# A minibinder against a bis(5'-nucleosyl)-tetraphosphatase

A protein surface that mixes small hydrophobic side chains with hydroxyls, charges and backbone groups sets a binder conflicting demands. Covering the nonpolar parts displaces water, but any polar group buried along the way needs a new partner. The site here was such a mixture, spread over loops, strands and a helix end of the asymmetrical bis(5'-nucleosyl)-tetraphosphatase from a Planctomycetota bacterium. None of these binders was made or assayed, and all structures and binding effects were computed.

Target sequence: MTPNAYAPATTSDVVAAGLILRRDTPKGFRWLLLRASKHGEWGFPKGHQDRGETPIQTALRECAEECGIALVAIEGKPLEATYRLPNGKTKSVIYFPAVTSQGEIEISDEHHDHAWLSARETINRLPHANLVLLFRAYLHSLGKG

Starting 68-residue binder: MKKLPKIEGIEPEEFEYDKTEILQLYFVVDGEIIGEMIVTLEQFEKNIDEIKEIYEILKKNYEEEEKQ

In silico complex, binder last:
Amino acid sequence: MTPNAYAPATTSDVVAAGLILRRDTPKGFRWLLLRASKHGEWGFPKGHQDRGETPIQTALRECAEECGIALVAIEGKPLEATYRLPNGKTKSVIYFPAVTSQGEIEISDEHHDHAWLSARETINRLPHANLVLLFRAYLHSLGKG
Amino acid sequence: MKKLPKIEGIEPEEFEYDKTEILQLYFVVDGEIIGEMIVTLEQFEKNIDEIKEIYEILKKNYEEEEKQ
């Protein structure tokens, strides 16, 4: 059994990894967004890859550090958000679909707010079109209308 | 032979890193891995019920996709 069979897009091109993290509630699934202290934008938990990490390891470590959630199951193929920098280079963030049963957050100083949002609320809260498209693709893979 | 409890649908692979026991948990339905989790042995032992709850969430989603 291979513990992490998914080899990421490339370690030289992938600079960050994160989670599209959901939890089950009596009213349906809710997804976690965090609001960064520095620029005030909402986004999924994510962070830069440390030396020697796979993208999965990065995503899980950053989630635990940023919001205190450690019991997380990766449940699907990752999705990639890519954008061009002004210098012509490409930056990629790999997002893993994931599930937890934890709802309590211990938010880090890097963020000043959090929210567990429905799918529609998540779409409305995300600040960038490419991330909205990524989340819609994710929802389609789950069979969400 | 294993010191870990056997739990339906949860197949552990054990490692030791820097004197800490680590488990890679594979969540399995019908012979297919439908999810994975990385925890310390301590986290596993203290949170078995929560980990089982996560398995049930994954299993329910898998079974609903099969019907679709």

The binder's second and third strands lay against target L71, V72, A73 and I74, while its helix ran past target L71, S101, T100, V99 and D24. At each step a script edited the reference, meaning the best design up to that point. Edits always refer to binder residues.

## The third strand and the adjoining helix

Step 1 was E36Y+E50K. Binder E36, on the third strand, rested against target I74 and shared a backbone-to-backbone hydrogen bond with it. Binder E50, on the helix, touched target L71 and hydrogen-bonded to target S101. The pair was predicted to be tolerated, and the reference stayed. Y36 kept both interactions, while K50 kept only the L71 contact. A backbone bond needs no particular side chain, which probably explained the freedom at position 36.

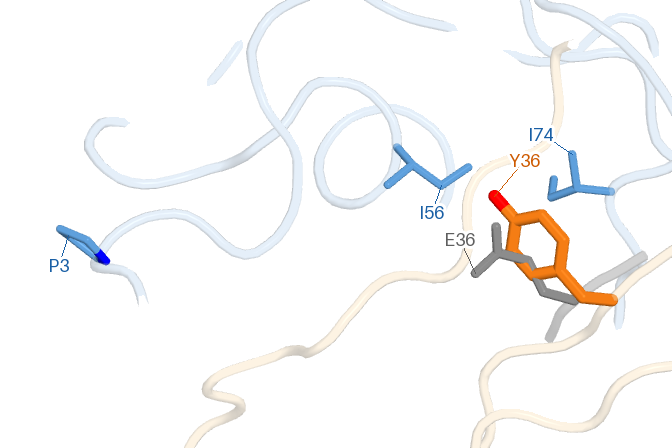
E36Y near target P3, I56 and I74, with the old side chain in gray, the new one in orange and target residues in blue. Throughout, dashed lines are the polar contacts of just the one model drawn; the text goes by what most predictions agree on, which may be fewer bonds.

Step 2, E36N+M37P, altered the same backbone-bonded residue and its neighbor M37, which lay across target L71, V72 and A73. The prediction was severely damaging, and the variant could not be placed reliably on the target. Proline lacks an amide hydrogen and fits poorly within a strand, so it may have disturbed the pairing while also removing methionine's hydrophobic cover. N36 was not examined separately.

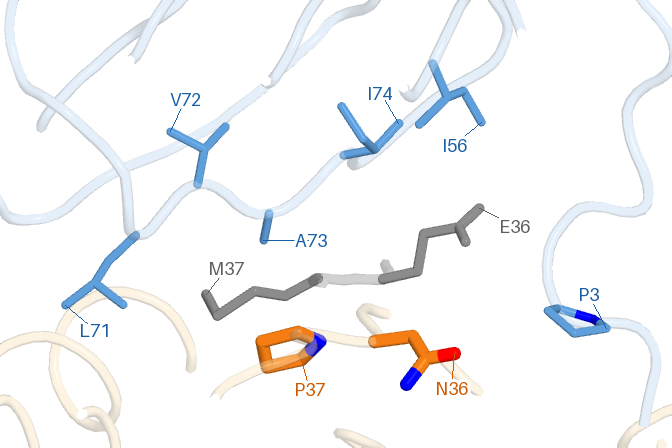
E36N+M37P laid onto the earlier design's pose, near target L71, V72, A73 and I74.

In step 3, E50K+E65K replaced the glutamate bonded to target S101 and another, near the helix's C terminus, that grazed target L142. This variant was a poorer predicted binder. K50 again kept L71 and lost the S101 bond, and K65 hydrogen-bonded to the backbone of target S141. Since step 1 had accommodated K50, suspicion fell on K65 or the combination, though the contacts did not show why.

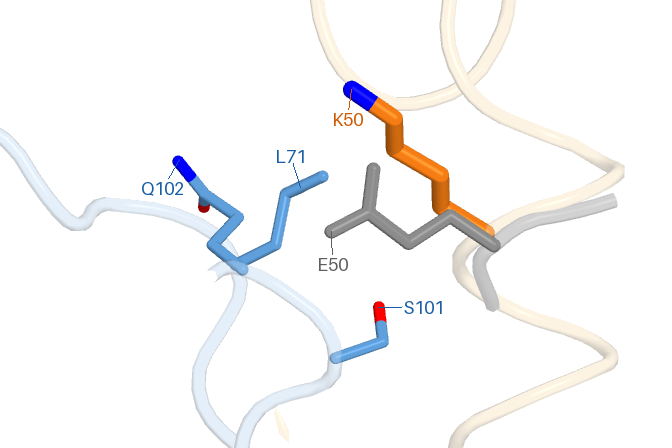
E50K near target L71, S101 and Q102.

Step 4 combined E36K, at the strand's link to target I74, with L58A, at a helix leucine that leaned on target V99. Together they were predicted to be highly damaging, leaving no dependable model of the complex. Shrinking leucine to alanine could have opened a cavity over V99 or loosened the binder's own core. The lysine may also have contributed.

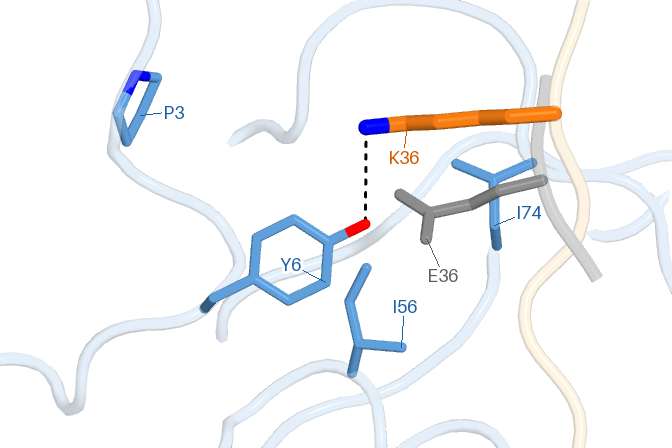
E36K near target P3, Y6, I56 and I74.

Step 5, E36D+E50L, returned to the glutamates facing target I74 and target L71 and S101. Predicted binding was essentially unchanged, so the starting design remained the reference. The shorter D36 lost side-chain contact with I74 but held the backbone bond. L50 covered L71 and bonded to S101 through its own backbone. Neither glutamate side chain appeared essential.

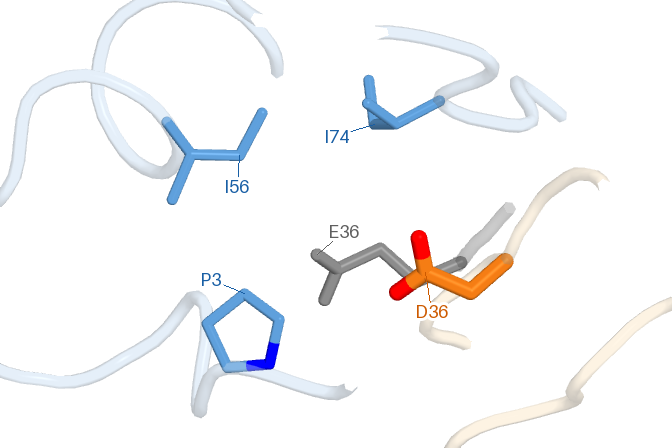
E36D near target P3, I56 and I74.

## The C-terminal part of the helix

Step 6 made E53I+E65R in the helix, where E53 sat against target S101 and E65 brushed target L142. The result was a better predicted binder and became the reference. The contacts offered little explanation: I53 and R65 only skimmed those same partners, and binder I54 lost contact with target T100. Removing two negative charges from a glutamate-rich helix may have helped, although a similar charge shift had not helped in step 3.

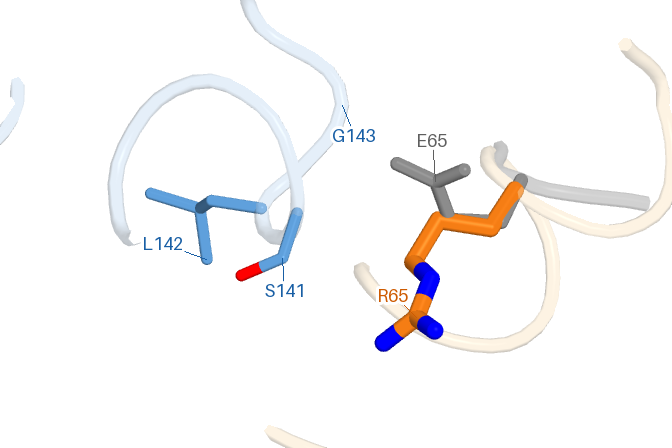
E65R near target S141, L142 and G143.

Step 7 introduced E13M+F15Y+I34M+N61R. Binder E13 and F15, on the first strand, had no lasting hold on the target. Binder I34 lightly touched target I74 and E75, and binder N61 lightly touched target R22 and E75. The set was predicted to be very damaging, with no trustworthy binding arrangement. A long, positive arginine beside target R22 could have caused crowding and repulsion, but any of the other edits might have shared the blame.

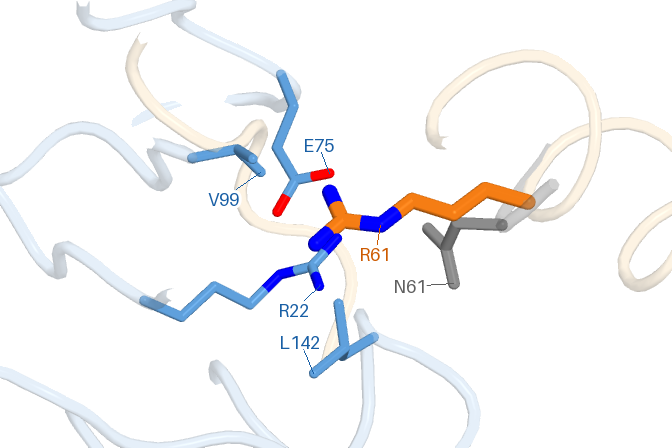
N61R laid onto the earlier design's pose, near target R22, E75, V99 and L142.

Step 8 was N61T alone, at that same loose contact with target R22 and E75. It was predicted to be advantageous and was carried forward. T61 hydrogen-bonded to R22, and binder I53, I54 and I57 settled against target S101, T100 and D24, respectively. Some contacts lapsed: binder E36's side chain with target I74, binder M37 with target L71, and binder E50's bond to target S101. A compact, uncharged hydroxyl seemed to suit the arginine and may have let the helix seat more closely.

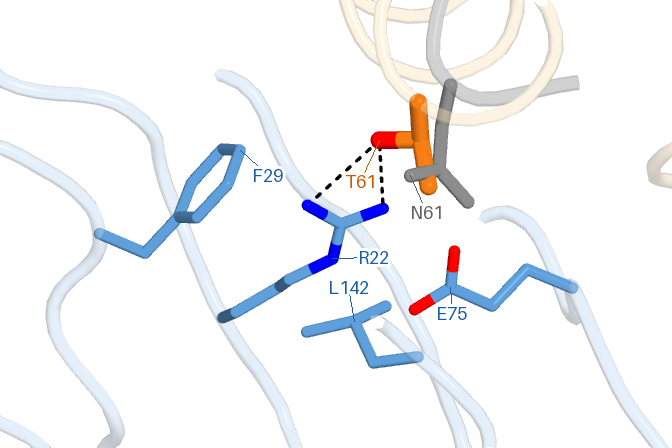
N61T near target R22, F29, E75 and L142.

## The rim and the middle of the helix

Step 9, Q24M, changed a second-strand residue that made no consistent contact with the target. The edit was predicted to be tolerated and was not retained. Methionine did not engage the target either, so its extra hydrophobicity apparently had nothing to act on.

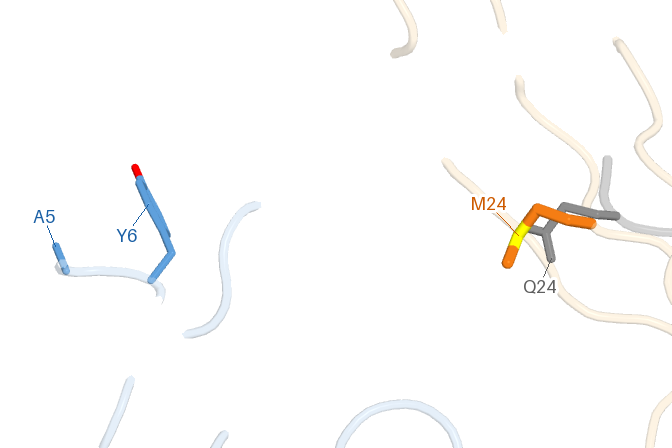
Q24M near target A5 and Y6.

Step 10 applied I53T to the helix residue lying against target S101. Predicted binding stayed about level, and the reference kept its isoleucine. T53 made the same contact, suggesting that this spot did not require a purely hydrophobic side chain.

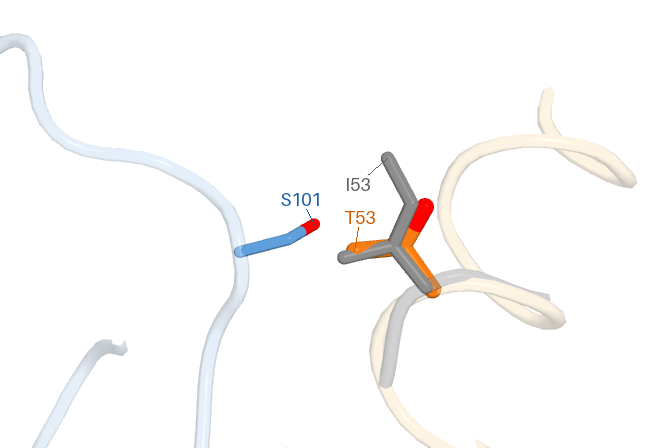
I53T near target S101.

In step 11, Q43V replaced an early helix residue that just reached target A70. The variant was neither a better nor a poorer predicted binder and was set aside. Valine grazed target L71 instead, probably exchanging one marginal contact for another.

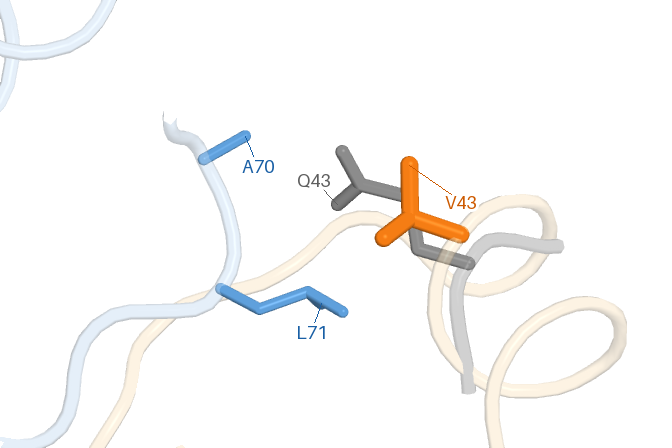
Q43V near target A70 and L71.

Step 12 brought together E13I+Q43S+I57Q+K60R. Binder E13 was clear of the target, and Q43 skimmed target A70. Binder I57 lay against target D24 and V99, and K60 formed a salt bridge with that aspartate. This combination was predicted to be damaging. I13 stayed out of contact, S43 brushed target L71, and R60 preserved the salt bridge. Q57 kept its neighbors and added a hydrogen bond to the backbone of target T100, while binder E50 regained its bond to target S101. The contacts did not account for the decline, although a long, flexible glutamine may have fitted less well than a branched side chain over V99.

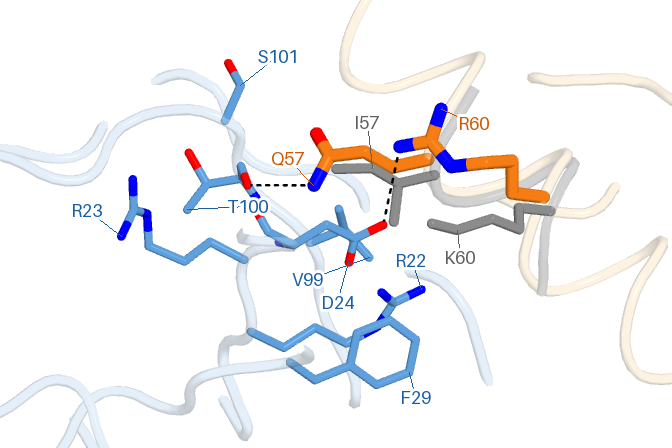
I57Q+K60R near target R22, D24, F29, V99 and T100.

Step 13 was Q24I, again at the second-strand position that lacked a regular target partner. It too was predicted to be tolerated, without displacing the reference. Isoleucine generally suits a strand, but it found no contact here, which likely explained the flat result.

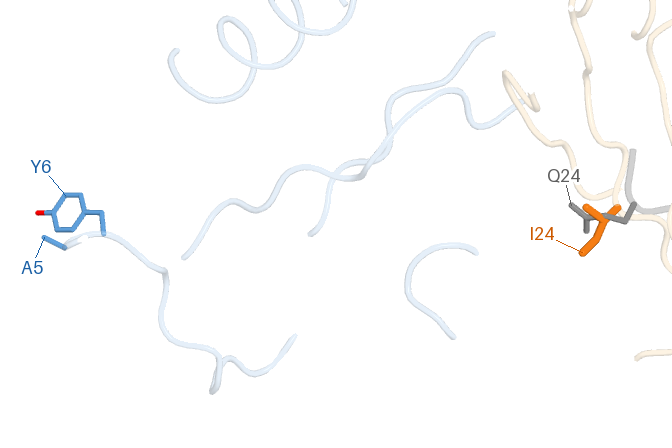
Q24I near target A5 and Y6.

Step 14, E36L+I53L, edited the binder residues that were backbone-bonded to target I74 and resting on target S101. The pair made no appreciable difference to predicted binding and was dropped. Both interactions survived, and binder E50 recovered its S101 hydrogen bond. As with tyrosine and aspartate, the backbone at position 36 seemed to be doing the work.

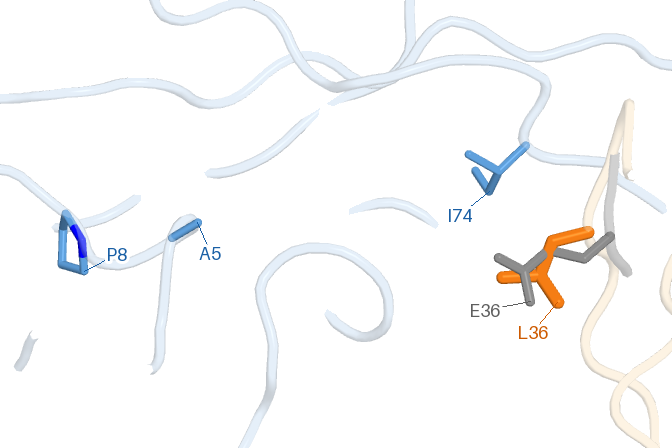
E36L near target A5, P8 and I74.

Step 15 made Q43M+R65Q at opposite ends of the helix. Binder Q43 lightly touched target A70, and R65 by now lay against target L142. The edits were predicted to be tolerated, and the reference held. M43 spread over target A70 and L71, while Q65 hydrogen-bonded to the backbone of target L142 and touched target G145. These peripheral contacts may have been too exposed to water to add much.

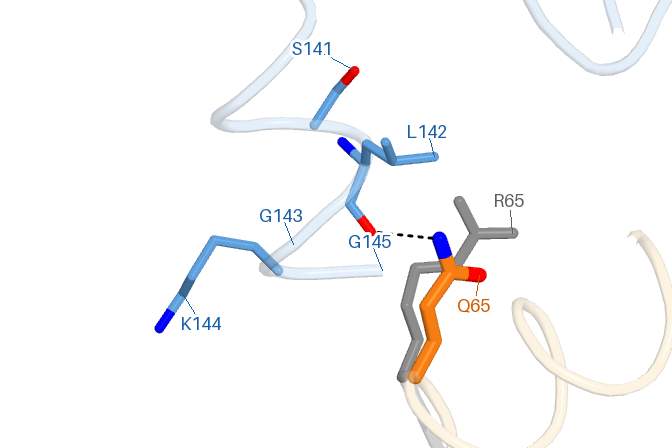
R65Q near target S141, L142, G143, K144 and G145.

## The sheet and the helix face

Step 16 comprised Q24L+V39L+E50H+I57T. Binder Q24 had no stable target contact, V39 grazed target L71, E50 weakly touched target L71 and S101, and I57 sat on target D24 and V99. The variant was a better predicted binder, and all its edits entered the reference. L24 and L39 stayed clear of the target. H50 nestled against target L71, S101 and Q102, bonding to S101 through both side chain and backbone. T57 kept its partners and added target F29. Binder K60 also reached F29, and binder M37 regained target L71.

Histidine offers a flat face together with hydrogen-bonding nitrogens, a plausible match for a leucine beside a serine. Threonine keeps isoleucine's branching with less bulk, which may have drawn the helix closer. No edit was isolated, so the gain belonged to the set.

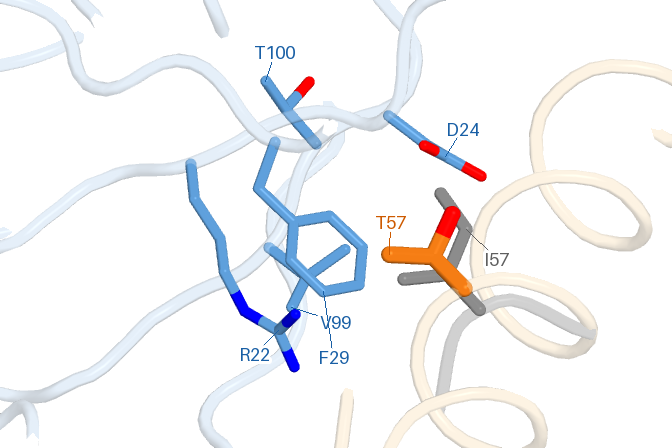
I57T near target R22, D24, F29, V99 and T100.

Step 17, F15Y, added a hydroxyl to a first-strand residue lying away from the target. The change was predicted to be tolerated and was not kept. Y15 likewise made no contact, which made it an unlikely sole cause of the decline in step 7.

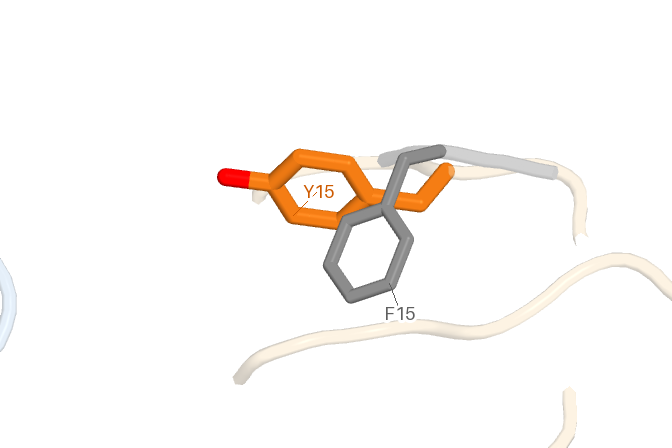
F15Y, with no target residue close enough to be drawn.

Step 18 was F27H+M37Y+H50Y+E64Q. Binder F27 covered target A73, M37 spanned target L71 to A73, and H50 engaged target L71, S101 and Q102. Binder E64 had no persistent contact. The variant was a much poorer predicted binder, and its position on the target could not be modelled with confidence. A polar ring over A73 and bulky tyrosines at closely fitted positions could each have spoiled the fit, but their effects could not be separated.

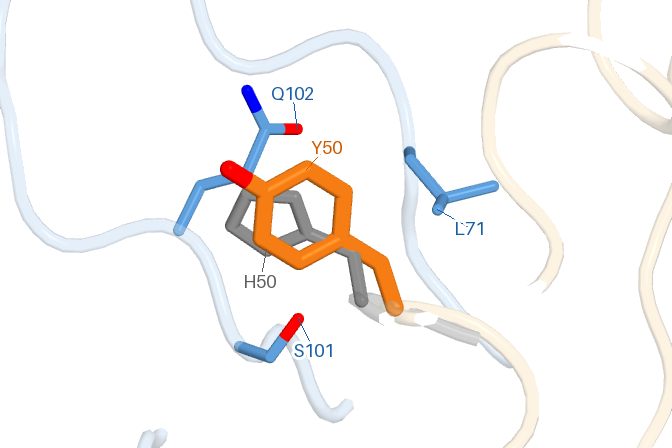
H50Y near target L71, S101 and Q102.

## What the predictions favored

The best design was the reference from step 16, a far better predicted binder than the start, with a confidently modelled interface. It carried Q24L+V39L+E50H+E53I+I57T+N61T+E65R.

Final sequence: MKKLPKIEGIEPEEFEYDKTEILLLYFVVDGEIIGEMILTLEQFEKNIDHIKIIYETLKKTYEEREKQ

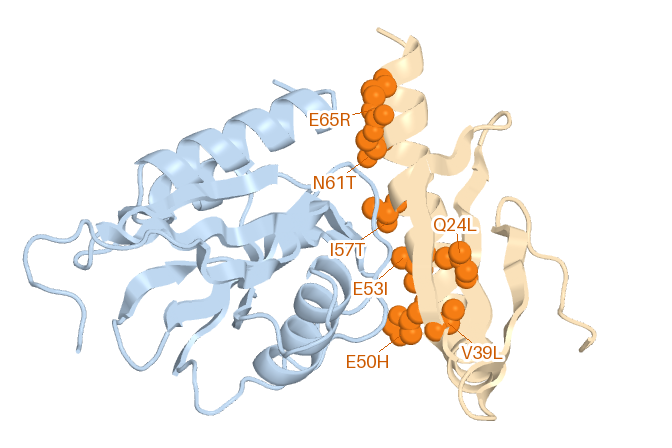
The final complex, with the target in pale blue, the binder in pale orange and side chains that differ from the start as orange spheres.

The predictions favored hydrophobic cover of target L71 to A73 by binder F27 and M37, and of target V99 by binder I54 and L58. Beside this, binder position 36 supplied a backbone bond to target I74 and accepted glutamate, aspartate, tyrosine or leucine.

Along the helix, they favored compact side chains able to both pack and hydrogen-bond. Threonine at binder position 61, facing target R22, was the only improvement traced to a single edit. Binder H50 against target S101 and T57 against target D24, F29 and V99 were supported as part of a group. Binder K60 provided a positive partner for target D24, and R65 bonded to the backbone of target L142. Position 53 accepted isoleucine, leucine or threonine, and added hydrophobicity at positions 24 and 43 brought no evident gain.

The changes to avoid, all inferred from combined edits, were proline or tyrosine at binder position 37, a polar ring at 27, tyrosine at 50, a shortened side chain at 58 and arginine at 61 opposite target R22. Glutamine at 57 and lysine at 65 also warranted caution, since each gained a hydrogen bond in a poorer predicted binder.